Client: Which surface does this nanobody cover on its target, a leucine-rich repeat-containing protein from Ruminococcus albus?

Target: MPSSLRELSAGAFANTSIKEIELPEGMTKIDDFAFAFSYQLEKVTLPDSIEEIDEGAFYSCPKLKEINVPEGLKKIRSNAFVKSGLSDEQKQAFFDKAEEVK

Starting nanobody: QVKLEESGGGLVQAGRSLRLSCAASEHTENIWEMGWFRQAPGKERESVAVILRRGGITSYADSVKGRFTISRDNAKKTLYLQMNSLKPEDTAVYYCAATTGGSDDWDSWGQGTQVTVSS

Predicted structure:
Amino acid sequence: MPSSLRELSAGAFANTSIKEIELPEGMTKIDDFAFAFSYQLEKVTLPDSIEEIDEGAFYSCPKLKEINVPEGLKKIRSNAFVKSGLSDEQKQAFFDKAEEVK
Amino acid sequence: QVKLEESGGGLVQAGRSLRLSCAASEHTENIWEMGWFRQAPGKERESVAVILRRGGITSYADSVKGRFTISRDNAKKTLYLQMNSLKPEDTAVYYCAATTGGSDDWDSWGQGTQVTVSS
């Protein structure tokens, strides 16, 4: 996992039963659908090194309620949190921080 | 708006297989979520299988895991449901569906195709 630690690859944690995860410092990108269909996921801790959150990264994570906005965030897809458990205010905090890419 | 048209339903004996097809009016790689639903008489419509546009990322209802496989052929603009080891409990009208915009709801639906599984 050494050279790929900077990006969480497409679908890497799709369909997991993980309830909580902390991504390591130095990771810069959460790729398409990385956590899609993670129905038990409640909390994600993102390192401040995260610069991009891609298409549907947290798609259909209905229990997801705790996630921080990384200080380094630059770009986020508008559909990153579709069918997530996040409130509109939580989603807006990401879009206020970073360029929303449609 | 995506127009969806199912085919491949019919009467089949328990234990046998059937393959459903869903033709889409648009390129399937531009549709981020497609799926199969089913509705038996007197019951609520339920999700059967879902596929996302990237990486073949899929989700299945517990009742069909290991027996059903969702797939797509982008060149043919077609979504498939391979249904193996069919049981009478799988008898239902099967619907193809898609999510085309940034909606929380499924916004495109086919007309349905009947699958009847006999003992």
């Amino acid at each position: 996992m050494p050279s790929s630690l900077r990006e969480l690859s497409a679908g890497a944690f799709a369909n997991t039963s993980i309830k909580e995860i902390e991504l390591p410092e130095g990771m810069t990108k959460i790729d398409d659908f990385a956590f899609a269909f993670s129905y038990q996921l409640e909390k994600v801790t993102l390192p401040d090194s995260i610069e991009e959150i891609d298409e549907g990264a947290f798609y259909s994570c209905p229990k997801l309620k705790e996630i921080n906005v990384p200080e380094g965030l630059k770009k986020i897809r508008s559909n990153a949190f579709v069918k997530s458990g996040l409130s509109d205010e939580q989603k807006q905090a990401f879009f206020d921080k970073a360029e929303e890419v449609k | 708006q995506v127009k969806l048209e199912e085919s491949g339903g019919g009467l089949v004996q328990a234990g046998r297989s059937l393959r459903l097809s869903c033709a889409a009016s648009e390129h399937t790689e531009n549709i981020w979520e497609m799926g199969w639903f089913r509705q038996a008489p007197g019951k609520e419509r339920e999700s059967v299988a879902v596929i996302l546009r990237r990486g073949g990322i899929t989700s299945y209802a517990d009742s069909v895991k290991g027996r059903f496989t969702i797939s797509r052929d982008n060149a043919k603009k077609t979504l498939y449901l391979q249904m193996n080891s069919l049981k009478p409990e799988d008898t239902a009208v099967y619907y193809c569906a898609a999510t085309t915009g940034g909606s929380d709801d499924w916004d495109s639906w086919g007309q349905g195709t009947q699958v009847t599984v006999s003992s």

Consultant: It covers a patch of loops where aromatic side chains lie among polar and charged ones. Every structure and effect on binding described here is computed rather than measured.

Client: In the binder, Asn30 in CDR1 has no steady contact, and Asp104 in CDR3 hydrogen-bonds to the backbone of target Lys83. Is the Asn30→Ser, Asp104→Tyr variant a weaker or stronger partner?

Consultant: Much stronger, by prediction, and it becomes the working design. Tyr104 packs against target Asn79 and Val82, hydrogen-bonds to Asn79 and makes a backbone hydrogen bond to Lys83. Binder Trp32 gains a hydrogen bond to target Tyr59, though binder Glu33 loses its salt bridge to Lys83. Ser30 makes no steady contact, so the tyrosine is the likelier cause, but the mutations come together.

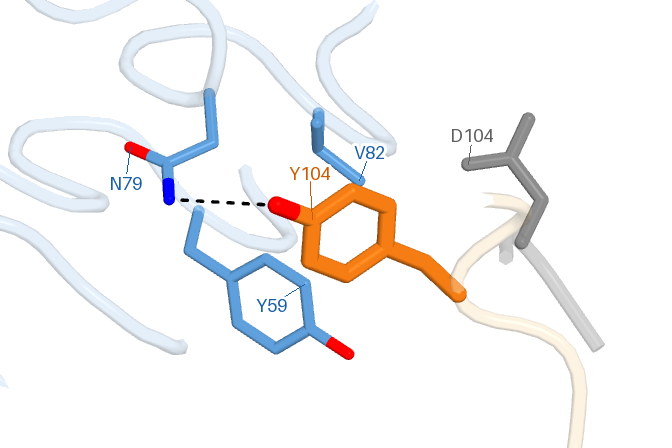
Asp104→Tyr near target Tyr59, Asn79 and Val82, with the old binder laid onto the new pose (old side chain gray, new orange, target blue). Each close-up shows one of several predicted models, with close polar atoms joined by dashes; some don't hold up in repeat predictions, and the text doesn't count them.

Client: Binder Trp32 touches target Phe33, Glu55, Gly56, Tyr59 and Asn79, while binder Asp105 has no steady partner. Do Trp32→Lys and Asp105→Tyr push affinity up or down?

Consultant: Sharply down, in the model, with no reliable bound arrangement. A flexible, charged lysine probably cannot replace the broad indole ring, though Tyr105 may contribute.

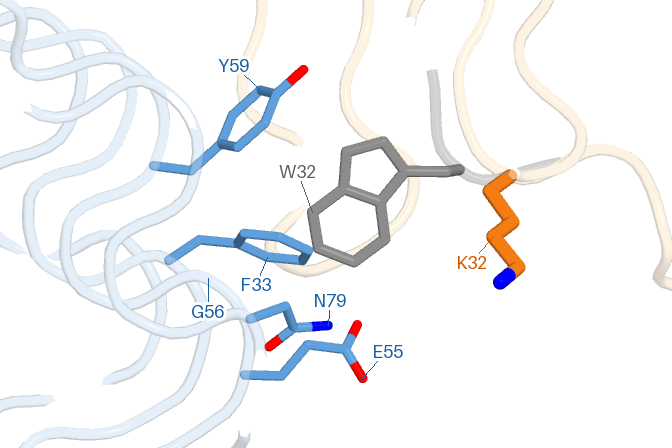
Trp32→Lys, laid onto the earlier pose, with target Phe33, Glu55, Gly56, Tyr59 and Asn79.

Client: In CDR2, Arg53 and Arg54 form salt bridges with target Glu55 and Asp32, respectively. Thr58 has a backbone hydrogen bond to target Asn15, and Ser59 contacts target Phe37 and Tyr39. What is the net effect of Arg53→Tyr, Arg54→Leu, Thr58→Ile and Ser59→Asn?

Consultant: A net loss in predicted binding. Ile58 keeps the backbone bond, Asn59 also bonds to Asn15, and Leu54 meets target Phe33. Tyr53 finds no steady partner, however, and losing the salt bridges plausibly outweighs the additions.

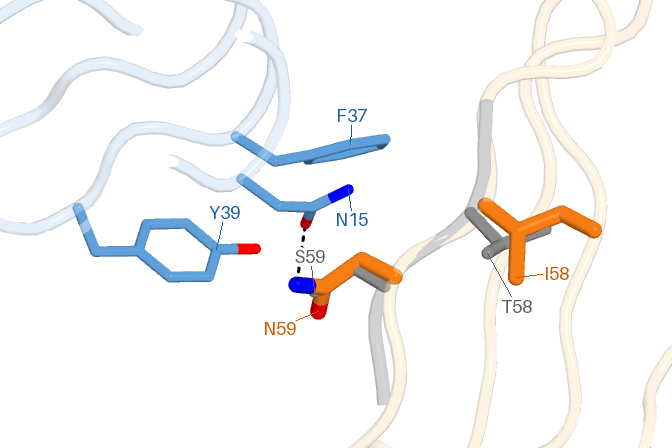
Ser59→Asn and Thr58→Ile beside target Asn15, Phe37 and Tyr39.

Client: Is Arg54→Val alone, replacing the partner of target Asp32, likely to hurt the interaction?

Consultant: Yes, it is predicted to hurt. Val54 rests against target Phe33, but the salt bridge is gone, suggesting that positive charge suits this acidic spot better than a small hydrophobic contact.

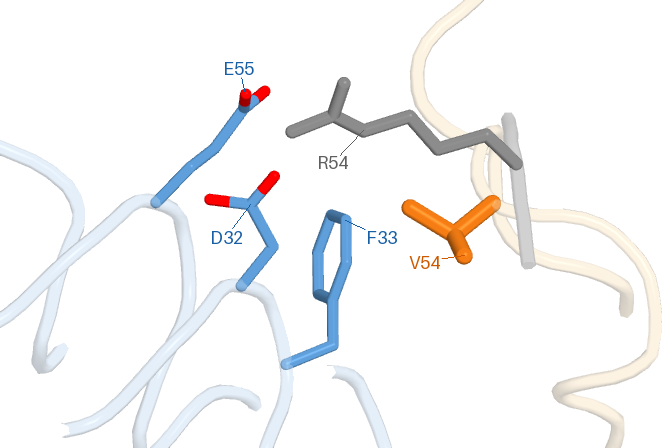
Arg54→Val with target Asp32, Phe33 and Glu55.

Client: Leu52 in CDR2 lies against target Phe33, Phe37 and Tyr59, and binder Tyr104 against target Asn79 and Val82. Is the Leu52→Phe, Tyr104→Asn variant likely to gain or lose affinity?

Consultant: It is expected to lose a great deal, and no dependable pose emerges. Phenylalanine may crowd the aromatic cluster while asparagine gives up the tyrosine's packing; their shares cannot be separated.

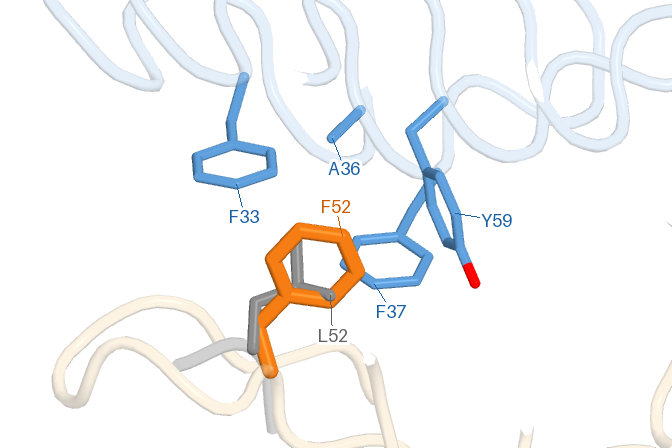
Leu52→Phe among target Phe33, Ala36, Phe37 and Tyr59.

Client: Is Tyr104→Lys alone, replacing the ring beside target Asn79 and Val82, bad news for binding?

Consultant: Yes, very bad news in the prediction. Lys104 only grazes target Lys83, and binder Trp32 loses its hydrogen bond to target Tyr59. The ring's contacts appear valuable, and a positive charge near Lys83 may add repulsion.

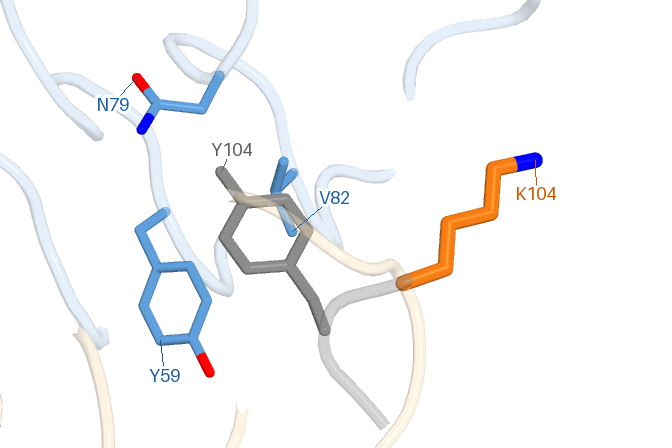
Tyr104→Lys with target Tyr59, Asn79 and Val82.

Client: In CDR2, Ile57 touches target Ala14 and Phe37, and Ser59 hydrogen-bonds to target Tyr39. Do Ile57→Leu and Ser59→Val make a weaker or stronger partner?

Consultant: Far weaker, as modelled, with the binder's placement uncertain. Leucine branches differently and valine has no hydroxyl, so poorer fit, lost polarity or both could be responsible.

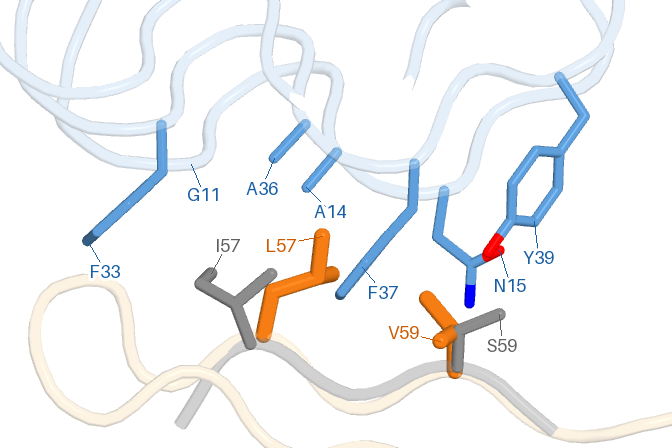
Ile57→Leu and Ser59→Val, laid onto the earlier pose, near target Ala14, Asn15, Phe37 and Tyr39.

Client: Back at the binder positions facing the target's aromatic cluster, Glu55, Tyr39 and Asn79, do Leu52→Ile, Arg53→Leu, Ser59→Asp and Tyr104→Gly move affinity up or down?

Consultant: Down, by prediction. Ile52 keeps the aromatic contacts, and Asp59 hydrogen-bonds to target Asn15 and Tyr39. But Leu53 loses the salt bridge and Gly104 retains only the backbone bond to target Lys83, which together may explain the decline.

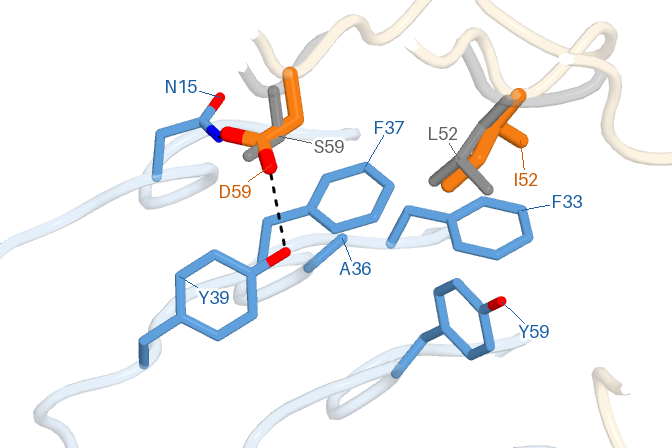
Leu52→Ile and Ser59→Asp with target Asn15, Phe33, Phe37, Tyr39 and Tyr59.

Client: Gly55 in CDR2 has no steady contact with the target. What is the net effect of Gly55→Val?

Consultant: A net gain in computed binding, so it joins the working design. Val55 packs against target Phe33. Covering more of that ring apparently outweighs losing the binder's Arg53 salt bridge and its Trp32 contacts with target Gly56 and Asn79.

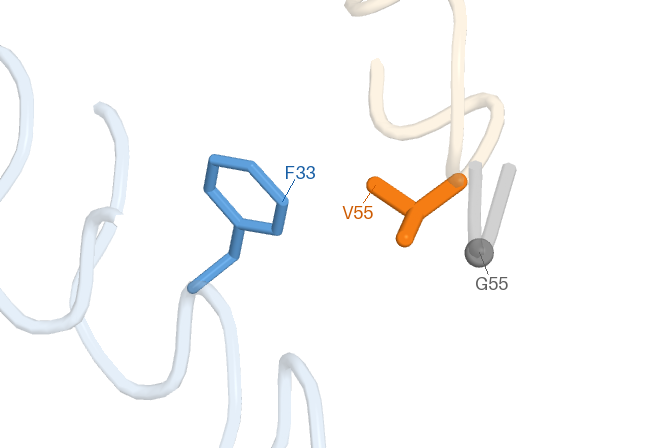
Gly55→Val beside target Phe33.

Client: Binder Ile57 now touches target Ala14, Phe33 and Phe37, while binder Ser59 bonds to target Asn15 and Tyr39. Are Ile57→Trp and Ser59→Leu likely to hurt?

Consultant: Yes, the predicted harm is large, and no convincing complex forms. Both side chains grow, perhaps beyond the room available around Phe37.

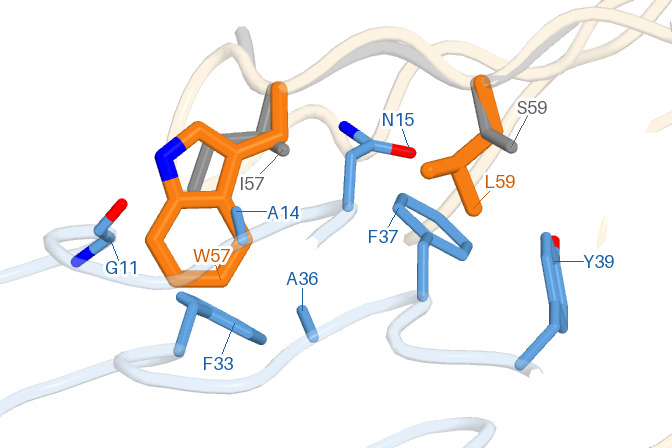
Ile57→Trp and Ser59→Leu, laid onto the earlier pose, near target Ala14, Asn15, Phe33, Phe37 and Tyr39.

Client: Would Ser59→Gly alone, at that same contact with target Asn15 and Tyr39, gain or lose affinity?

Consultant: Likely neither; modelled affinity holds, and the working design keeps serine. Gly59 only brushes the target, and binder Thr58 loses its bond to Asn15. Backbone-mediated bonds between Asn15 and framework Tyr60 and Lys65 may compensate, as may a restored salt bridge from binder Glu33 to target Lys83.

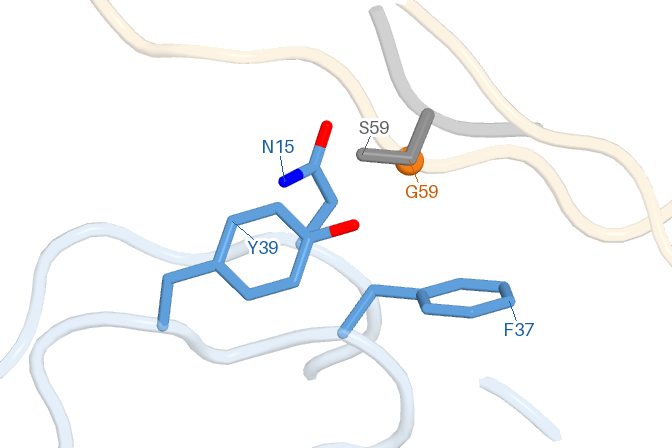
Ser59→Gly with target Asn15, Phe37 and Tyr39.

Client: Glu29 in CDR1 and Thr99 in CDR3 lack steady contacts, whereas binder Thr58 and Ser59 bond to target Asn15. Are Glu29→Ser, Thr58→Ile, Ser59→Gly and Thr99→Ile bad news?

Consultant: No, they are good news for predicted binding, and all enter the working design. Ser29 has no steady contact, Ile58 and Gly59 skim the target around Asn15, and Ile99 grazes target Tyr59 and Lys83, which explains little. Framework Tyr60 and Lys65 bond to Asn15, and framework Asp62 to target Gln40. Closer framework engagement may help, but no single mutation can be credited.

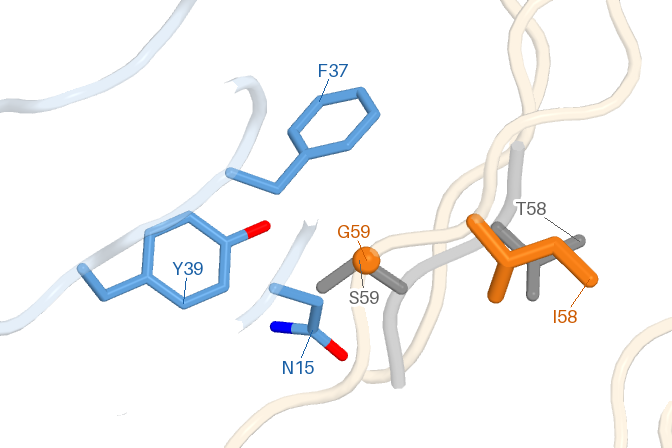
Ser59→Gly and Thr58→Ile with target Asn15, Phe37 and Tyr39.

Client: Glu33 in CDR1 touches target Phe37 and hydrogen-bonds to target Tyr59. Binder Leu52 meets the aromatic cluster, and binder Gly59 and Ile99 make glancing contacts. Is the Glu33→Ala, Leu52→Thr, Gly59→Ser, Ile99→Ser variant weaker or stronger?

Consultant: Much weaker, by computation, and without a trustworthy pose. Shortening Glu33 and Leu52 plausibly strips packing from the target's rings, although neither mutation is isolated.

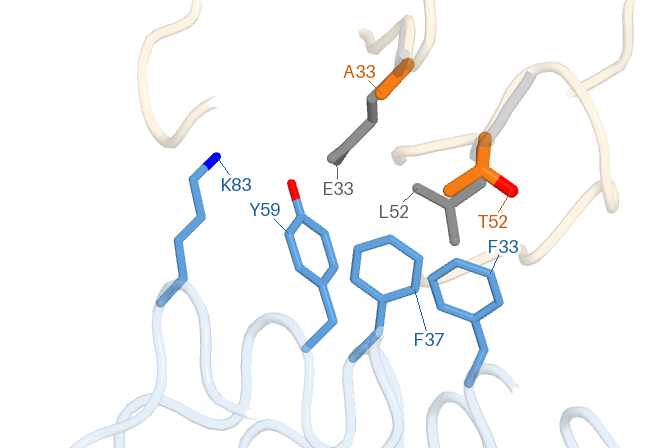
Leu52→Thr and Glu33→Ala, laid onto the earlier pose, with target Phe33, Phe37, Tyr59 and Lys83.

Client: Trp106 in CDR3 only just reaches target Lys83. Does Trp106→Asn push affinity up or down?

Consultant: Steeply down, in the prediction, leaving no well-defined complex. So slight a contact does not explain that; the tryptophan may instead support the shape of CDR3.

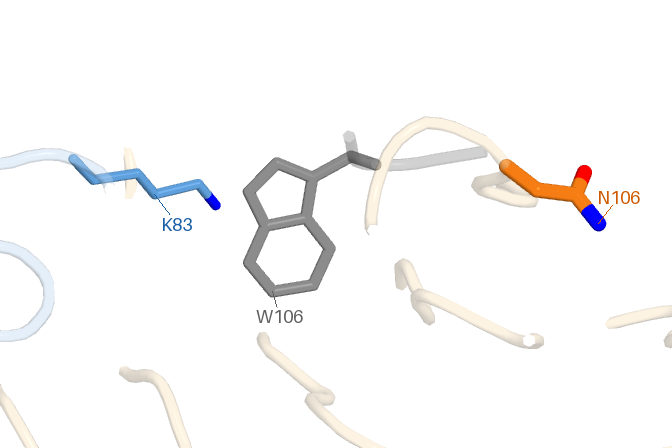
Trp106→Asn, laid onto the earlier pose, near target Lys83.

Client: Binder Trp32 lies against target Phe33, Glu55 and Tyr59, and binder Gly59 is barely in contact. What is the net effect of Trp32→Lys with Gly59→Ser?

Consultant: A large net loss in modelled binding, with no secure placement. Serine and glycine are about interchangeable in an earlier variant, so suspicion falls on losing the indole's packing and its hydrogen bond to Tyr59.

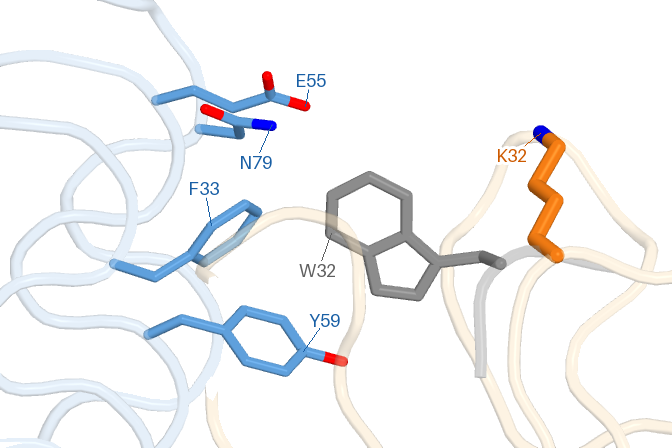
Trp32→Lys, laid onto the earlier pose, with target Phe33, Glu55, Tyr59 and Asn79.

Client: Binder Glu33 and CDR2's Val50 both touch target Phe37, and Glu33 bonds to target Tyr59. Are Glu33→Tyr and Val50→Leu likely to hurt the interaction?

Consultant: Yes, they are expected to hurt badly, and the pose becomes unreliable. Either larger side chain might overfill the space beside Phe37.

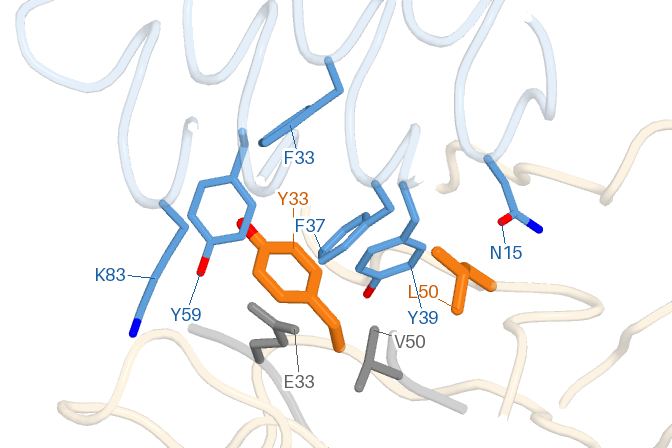
Glu33→Tyr and Val50→Leu near target Phe33, Phe37, Tyr39, Tyr59 and Lys83.

Client: Assess whether Leu52→Tyr alone, facing target Phe33, Phe37 and Tyr59, gains or loses affinity.

Consultant: It is predicted to lose heavily, with no credible docking. Together with the phenylalanine variant, this suggests a space that fits an aliphatic side chain but not a ring, despite its aromatic lining.

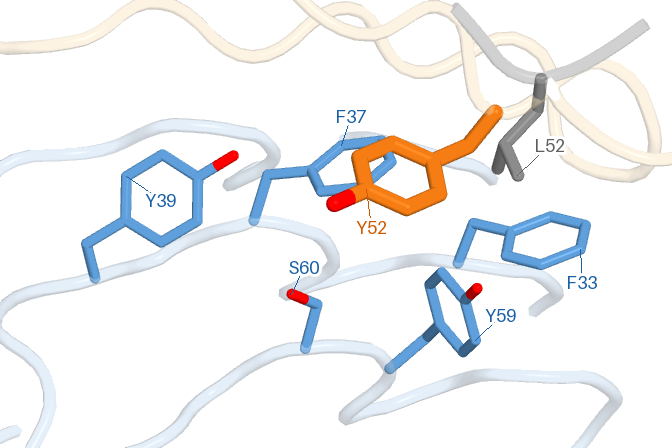
Leu52→Tyr, laid onto the earlier pose, with target Phe33, Phe37, Tyr39, Tyr59 and Ser60.

Client: Binder Ile57 rests on target Phe33 and Phe37. Is Ile57→Thr bad news?

Consultant: Yes, very bad for computed binding, and the binder cannot be placed with confidence. Threonine keeps the branching but is smaller and polar, probably a poor match for those nonpolar rings.

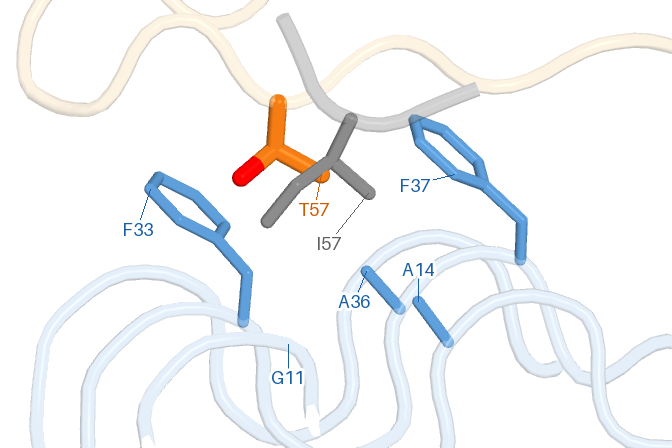
Ile57→Thr with target Gly11, Ala14, Phe33, Ala36 and Phe37.

Client: In the binder, Val50 touches target Phe37, Gly59 and Ile99 make light contacts, and Tyr104 engages target Asn79, Val82 and Lys83. Do Val50→Met, Gly59→Ile, Ile99→Leu and Tyr104→Asn give a weaker or stronger partner?

Consultant: Far weaker, the model indicates, with no settled pose. Losing the tyrosine is a likely contributor, as before, and added bulk near Phe37 may compound it.

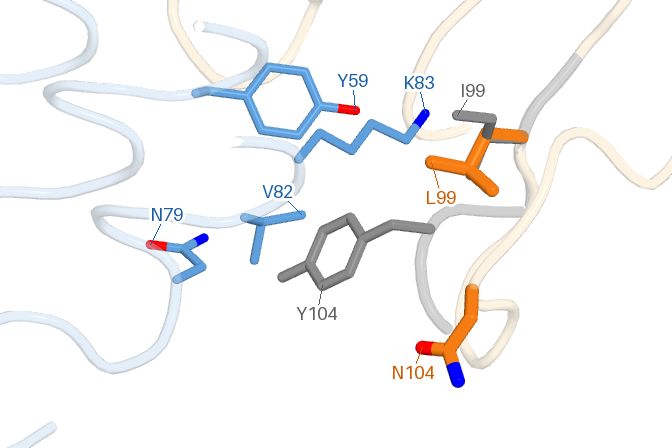
Tyr104→Asn and Ile99→Leu, laid onto the earlier pose, with target Tyr59, Asn79, Val82 and Lys83.

Client: Which design comes out best overall?

Consultant: The one carrying Glu29→Ser, Asn30→Ser, Gly55→Val, Thr58→Ile, Ser59→Gly, Thr99→Ile and Asp104→Tyr. Its predicted binding is far better than the starting nanobody's, and its interface is modelled with confidence.

Final design: QVKLEESGGGLVQAGRSLRLSCAASEHTSSIWEMGWFRQAPGKERESVAVILRRVGIIGYADSVKGRFTISRDNAKKTLYLQMNSLKPEDTAVYYCAAITGGSYDWDSWGQGTQVTVSS

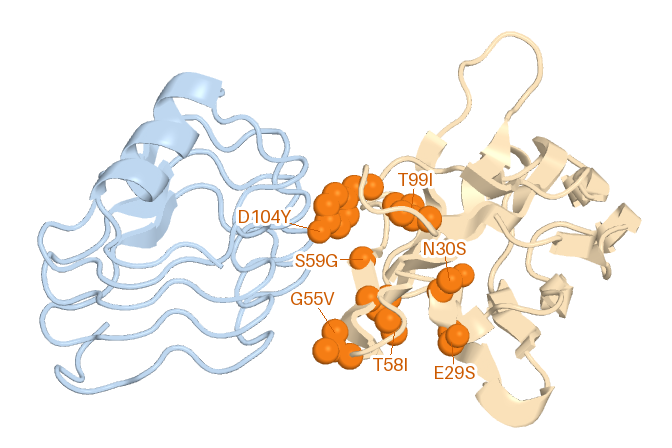
The whole final complex, target pale blue and binder pale orange, with side chains that differ from the start as orange spheres.

Client: So what does this target want from a binder?

Consultant: The predictions favor closely fitted cover for target Phe33, Phe37 and Tyr59. On the binder, that means aliphatic Val50, Leu52, Val55 and Ile57, with Trp32 and Glu33 supplying both packing and hydrogen bonds to target Tyr59. Around that core, they favor a tyrosine at binder position 104 against target Asn79 and Val82, and a positive Arg54 facing target Asp32 and Glu55. Serine or glycine suits binder position 59, with glycine accompanying framework bonds to target Asn15.

They argue against a ring at binder position 52, a small polar residue at 57, lysine at 32 or 104, and trading away Trp106 just because its contact is slight. Extra bulk at 33, 50 or 57 and hydrophobic side chains at 59 also look risky, though that evidence comes only from combined mutations.